Side-chain swaps in a minibinder against a Pseudobutyrivibrio CDI immunity protein

The target is a CDI immunity protein domain-containing protein from Pseudobutyrivibrio, possibly represented here by a single domain. Its site combines an exposed strand, a small hydrophobic patch and several acidic loops. Every structure and binding effect described here is predicted by computation rather than measured.

Target sequence: MDLLQELLFLVFQVDGKLDTTAMLRLADNKAAGIEGITCSYNPDDEDYRDGYVTIDYWLGIEDETQYIEKEKFYNALSKLCDKHLEINPEDGEKIRKYLYKIKNDLKI

Starting binder, 72 residues: SREALRQRVAELLAREESRKHPGRAEGMRARLEDEPGSRFATLTVTYPSGRIVFVKITRERVAYLEELLRAQ

The two are predicted to dock like this:
Amino acid sequence: MDLLQELLFLVFQVDGKLDTTAMLRLADNKAAGIEGITCSYNPDDEDYRDGYVTIDYWLGIEDETQYIEKEKFYNALSKLCDKHLEINPEDGEKIRKYLYKIKNDLKI
Amino acid sequence: SREALRQRVAELLAREESRKHPGRAEGMRARLEDEPGSRFATLTVTYPSGRIVFVKITRERVAYLEELLRAQ
């Protein structure tokens, strides 16, 4: 499983369902995470790279940072949300609002 | 007290979260908040810059750390 898919699974899903609280956190703060892996596109971060989402993760004693293109990140997250909405259409207004804010903050 | 122990756990977790950004971490504040019905607590880290980071931590992990700190 690649890092982007691992991030989506760990941070943006709980018990096989989209974690809408994580979506809210991302929309509000340009960052979201779980212990061991976080993502950020906050321009005030020291490791911010324009055009990218920063993924920080750590395994034991070593920390790792990787950069994912913002479009790749957004498209994967949007696809996860679309899958969720097929089963839970009642979440549509909330999730589209979060995705709109996220897309806007990513400048895409 | 239980509240004091939980605050110590929050501070430990915030140091781990901030490990890559040590200059940012000085003066940070941390708290753990329960979410009813969730298996996660939320760690909120507020930095002096005003930046806020929210991180999910399992309740099992929180309980484990509480026990470690109680035993010291």

The binder's third strand lies along target G33 to E35, with binder K56 pairing with that backbone and forming a salt bridge to target D19. Binder F40 rests on target V14 and I34, while binder R19, K20, R24, R39, R51 and R61 meet acidic side chains. This design begins as the current lead, and each trial modifies the current lead and is compared with it.

1. F54->K gives a large predicted loss. Binder F54, on the third strand, lies against target R25 and N29, and with lysine there the binder has no reliable placement. The swap probably costs an aromatic packing surface while bringing a positive charge near the target's arginine.

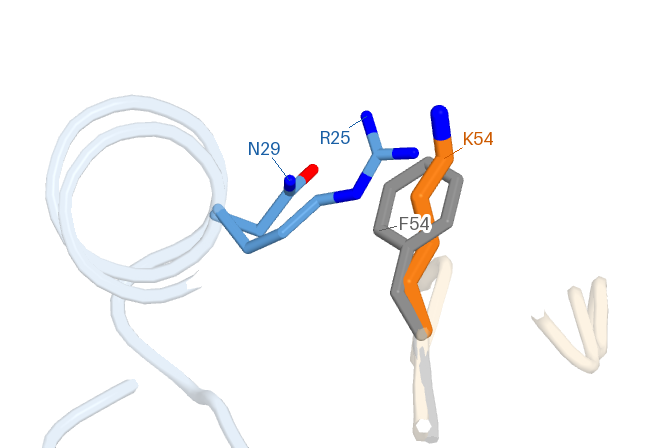
F54->K overlaid on the earlier pose, with the old side chain gray, the new one orange, and target R25 and N29 blue. Each close-up shows one of several predicted models, with close polar atoms joined by dashes; the text counts only contacts that most of the models share.

2. E17->M/E35->D brings a large predicted gain. In the first helix, binder E17 only grazes target T38, whereas M17 settles against target W58. Binder E16 also gains contact with W58, and binder V55 with target G33. In a loop, the binder's own E35 brushes target T21 and R25, while D35 has no lasting partner. Flexible, nonpolar methionine suits a tryptophan ring and is a plausible cause, though neither swap is tested alone. Both carry forward in the current lead.

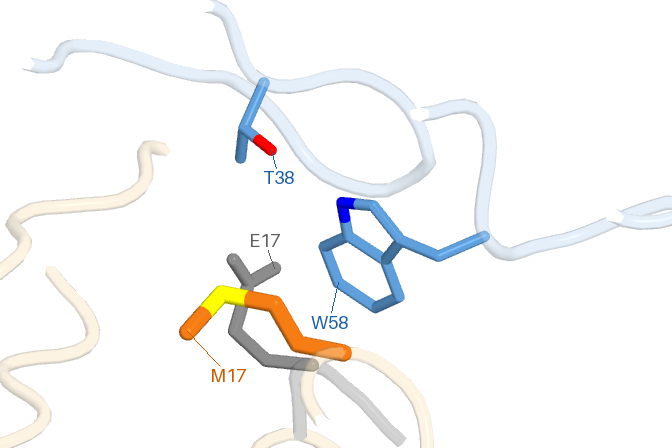
E17->M with target T38 and W58.

3. With F54->W, predicted binding is greatly reduced. Tryptophan keeps the contact with target R25 and makes a backbone hydrogen bond to target G33, but loses N29. Farther away, binder K20 loses its packing and hydrogen bond with target E64. The larger ring may shift how the binder sits, so aromatic character alone seems insufficient.

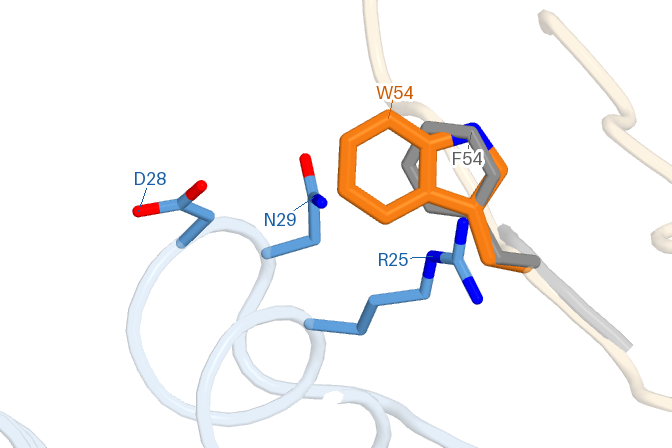
F54->W with target R25, D28 and N29.

4. The predicted effect of R39->E/R61->F is negative. Binder loop residue 39 exchanges a salt bridge with target D15 for a close approach of like charges. In the second helix, F61 touches target E35 and L59 but cannot keep arginine's salt bridge to E35. Either broken charge pair could account for the loss.

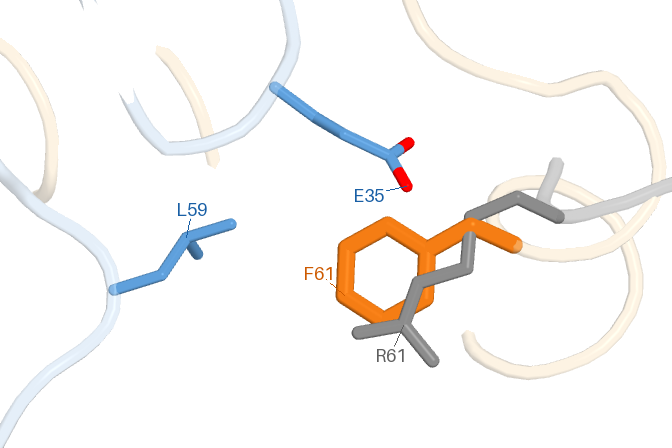
R61->F with target E35 and L59.

5. K56->A produces a large predicted loss. Besides its strand pairing and its salt bridge to target D19, binder K56 hydrogen-bonds to the backbone of target V11 and leans on I34. The alanine variant cannot be placed with confidence. Since alanine retains the backbone groups needed for pairing, lysine's reach and charge are probably what matter.

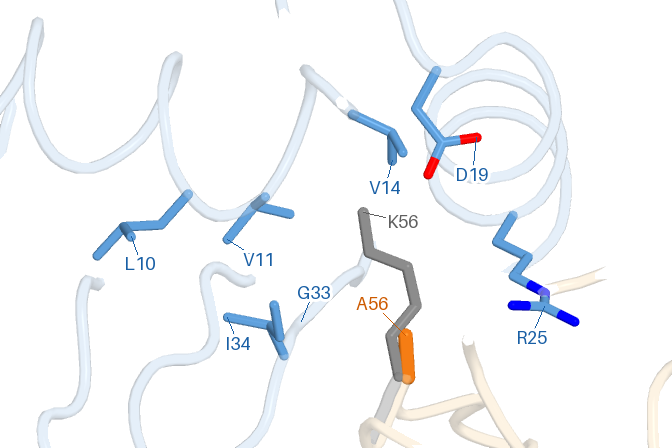
K56->A overlaid on the earlier pose, near target V11, D19, G33 and I34.

6. Predicted binding falls sharply with M17->Y/F40->I. In the current lead, M17 contacts target W58 and F40, on the second strand, contacts target V14. The variant yields no dependable complex. A rigid tyrosine may fit poorly, or the shorter, branched isoleucine may miss the patch, but the two effects cannot be separated.

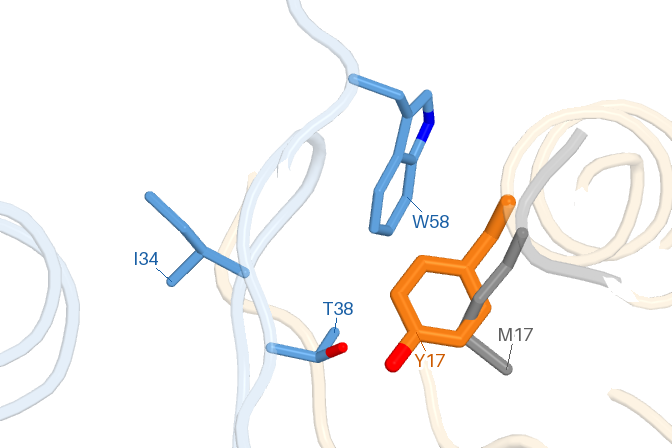
M17->Y with target I34, T38 and W58.

7. K56->D/I57->T has a strongly negative predicted effect, and the binder's position becomes uncertain. Aspartate would put a short, negative side chain where lysine reaches target D19. Threonine would offer less nonpolar surface where binder I57 lies against target E35. Trial 5 suggests that losing the lysine is sufficient, leaving threonine's role unknown.

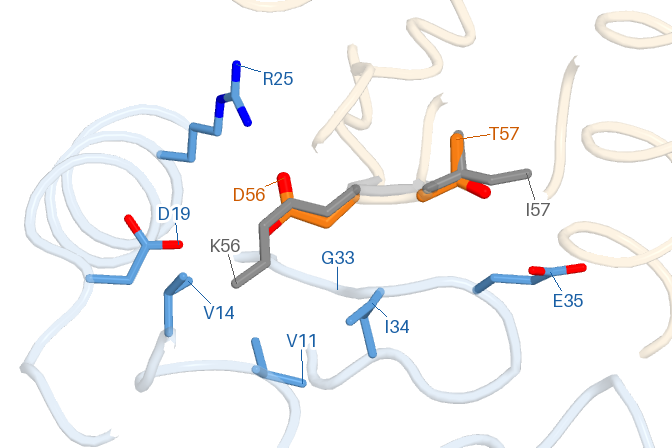
K56->D/I57->T overlaid on the earlier pose, near target V11, D19, I34 and E35.

8. F40->L leaves predicted binding essentially unchanged. Leucine only skims target V14, where phenylalanine makes fuller contact, but binder K56 gains packing on target V11 and a hydrogen bond to the backbone of Q13. These changes may offset one another. The current lead keeps F40.

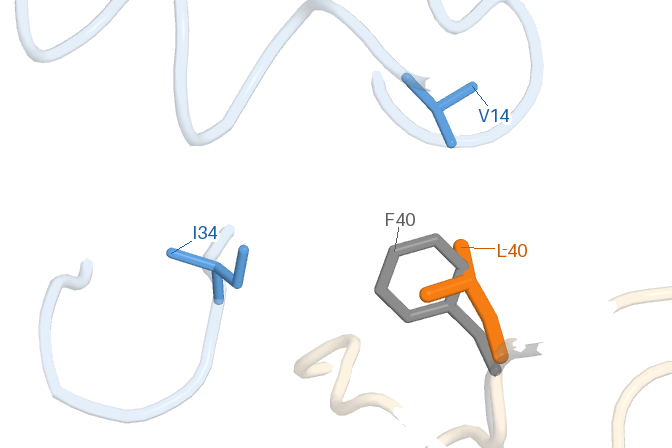
F40->L with target V14 and I34.

9. R61->K results in a predicted loss. Lysine still rests against target E35, but the salt bridge disappears even though the charge is conserved. Arginine's longer reach and broad guanidinium group probably suit this carboxylate better, a reading that also fits the phenylalanine in trial 4.

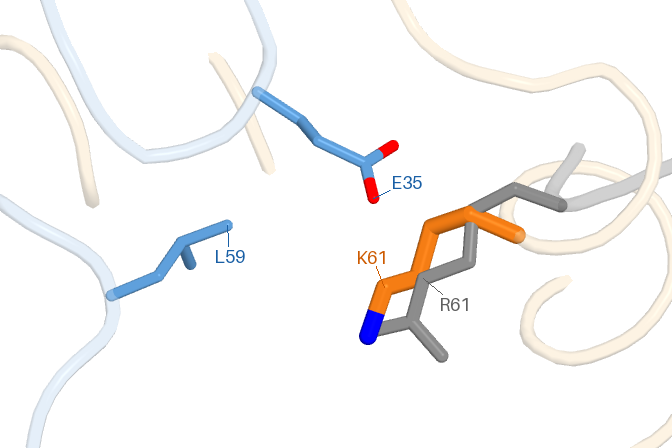
R61->K with target E35 and L59.

10. For E16->F/K56->V, the predicted loss is large. Binder E16 normally lies against target W58, and K56 reaches target V11 and D19, but the variant has no trustworthy arrangement. Valine suits a strand yet cannot replace lysine's polar contacts. That likely explains the result, although F16 may contribute.

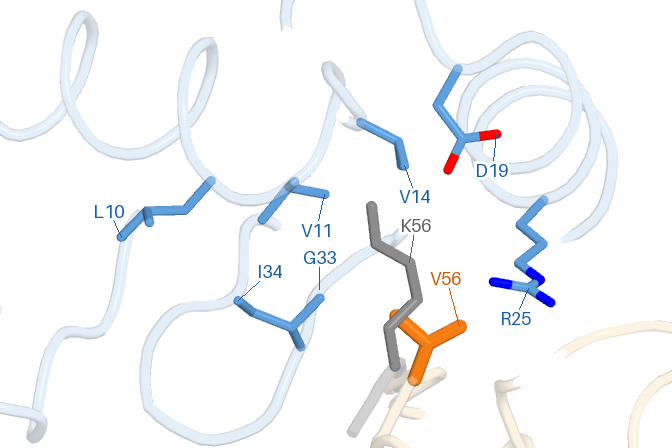
K56->V with target V11, V14, D19 and I34.

11. R19->H/K20->R greatly reduces predicted binding. In this binder loop, R19 pairs with target D63 and hydrogen-bonds to the backbone of W58. Binder K20 pairs with target D56 and hydrogen-bonds to T65 and the backbone of E64. No convincing pose emerges after the swaps. Histidine is shorter and mostly neutral, and arginine may be too bulky for lysine's niche, so either could disrupt the network.

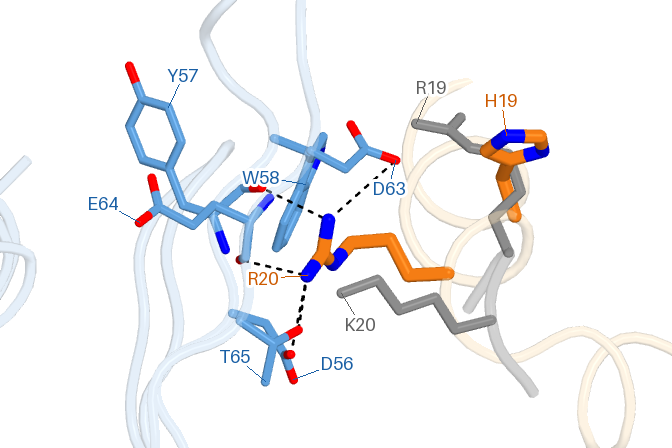
R19->H/K20->R with target D56, W58, D63, E64 and T65.

12. The predicted effect of E16->Y/I52->T is strongly negative. Tyrosine keeps the helix's contact with target W58 and adds L59, while binder position 52, on the third strand, scarcely reaches target N29 with either side chain. Elsewhere, binder R51 loses a hydrogen bond to target S40, and binder T58 gains hydrogen bonding to target E35. These contacts do not explain the loss.

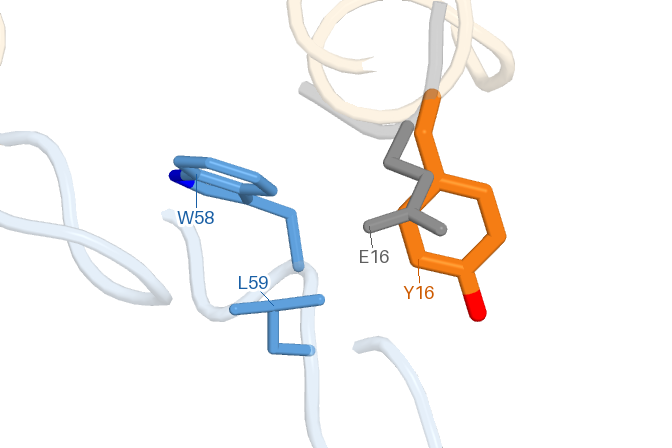
E16->Y with target W58 and L59.

13. F40->W/T42->K leads to a large predicted loss. Both positions lie on the binder's second strand, where F40 meets target V14 and T42 touches and hydrogen-bonds to target R25. The variant's placement is unresolved. Lysine could repel R25, or tryptophan could crowd the patch, and this trial alone cannot distinguish them.

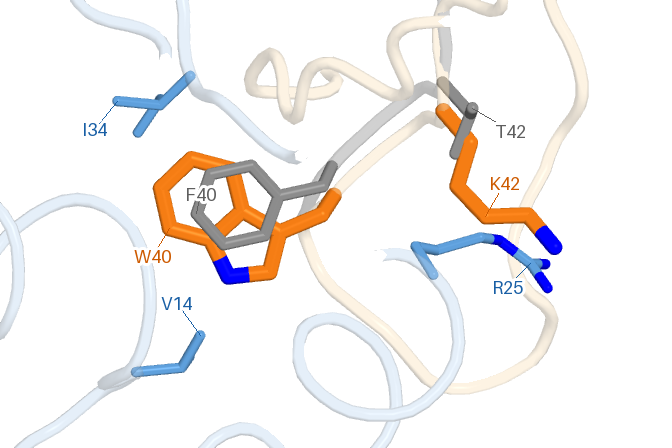
F40->W/T42->K with target V14, R25 and I34.

14. With L13->V/R19->E, predicted binding is much reduced. Binder helix position 13 still touches target E35, but E19 loses arginine's links to target D63 and W58. Binder E16 leaves W58 and sits near the like-charged target E35, and binder K20 releases target E64. Reversing a charge beside an acidic loop is a likely cause, though it is not isolated.

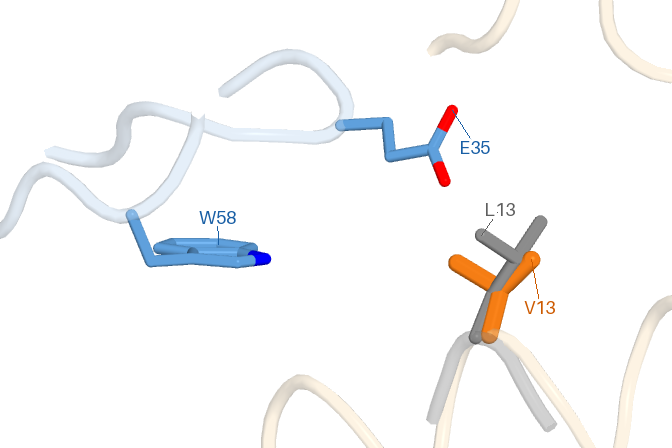
L13->V with target E35 and W58.

15. I52->F gives a large predicted loss. Either side chain makes only glancing contact with target N29, so the local contacts offer no explanation. At a distance, binder E16 loses target W58, and binder K20 loses its packing and hydrogen bond with target E64. Together with trial 12, this hints that isoleucine supports the binder's own shape.

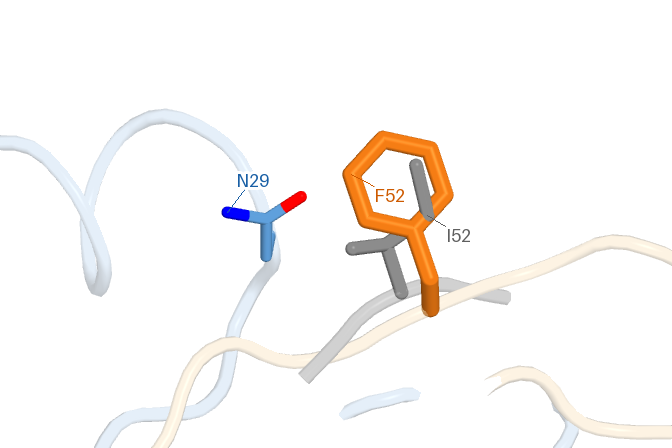
I52->F with target N29.

16. F40->W alone improves predicted binding. Tryptophan spans target V14 and I34, where the current lead's phenylalanine covers only V14. Binder K56 adds contacts with target V11 and the backbone of Q13, and binder V53 meets target A31. The broader ring appears to fill the patch better, which points to T42->K as the liability in trial 13. This variant becomes the current lead.

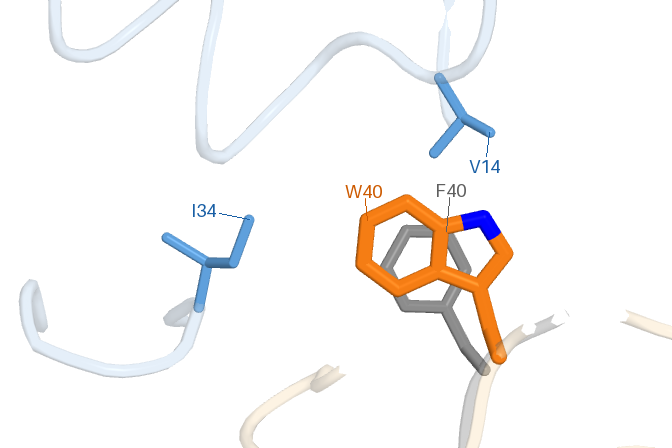
F40->W with target V14 and I34.

The best design overall carries E17->M/E35->D/F40->W, with a confidently modelled interface and a large predicted gain over the start.

Final sequence: SREALRQRVAELLAREMSRKHPGRAEGMRARLEDDPGSRWATLTVTYPSGRIVFVKITRERVAYLEELLRAQ

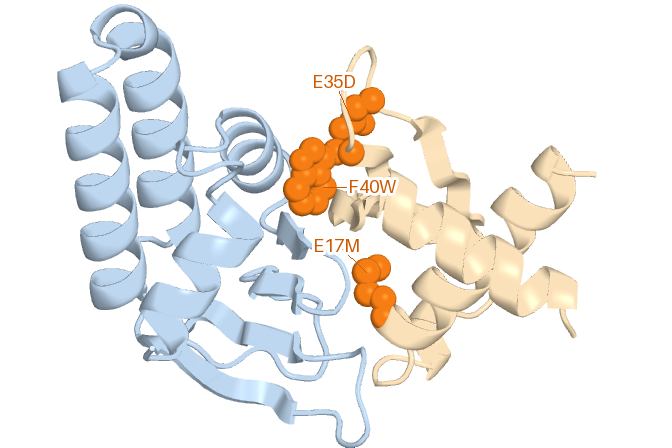
The whole final complex, with the target pale blue, the binder pale orange, and side chains that differ from the start as orange spheres.

Against this target, the predictions favor a binder strand paired with target G33 to E35, carrying lysine at position 56 to reach target D19 and the backbone of V11. They favor nonpolar side chains sized to their surroundings: phenylalanine at 54 against target R25, tryptophan at 40 over target V14 and I34, and probably methionine at 17 against target W58. The acidic surface appears to call for arginine at 61 facing target E35 and, on the evidence of paired swaps, binder R19, K20 and R39 facing target D63, D56 and D15.

The predictions disfavor replacing binder K56, putting lysine near target R25, and turning acidic side chains toward the target's acidic loops. They also favor keeping binder T42 and I52, although the latter hardly meets the target. Even swaps within a chemical family, such as R61->K and F54->W, can reduce predicted binding.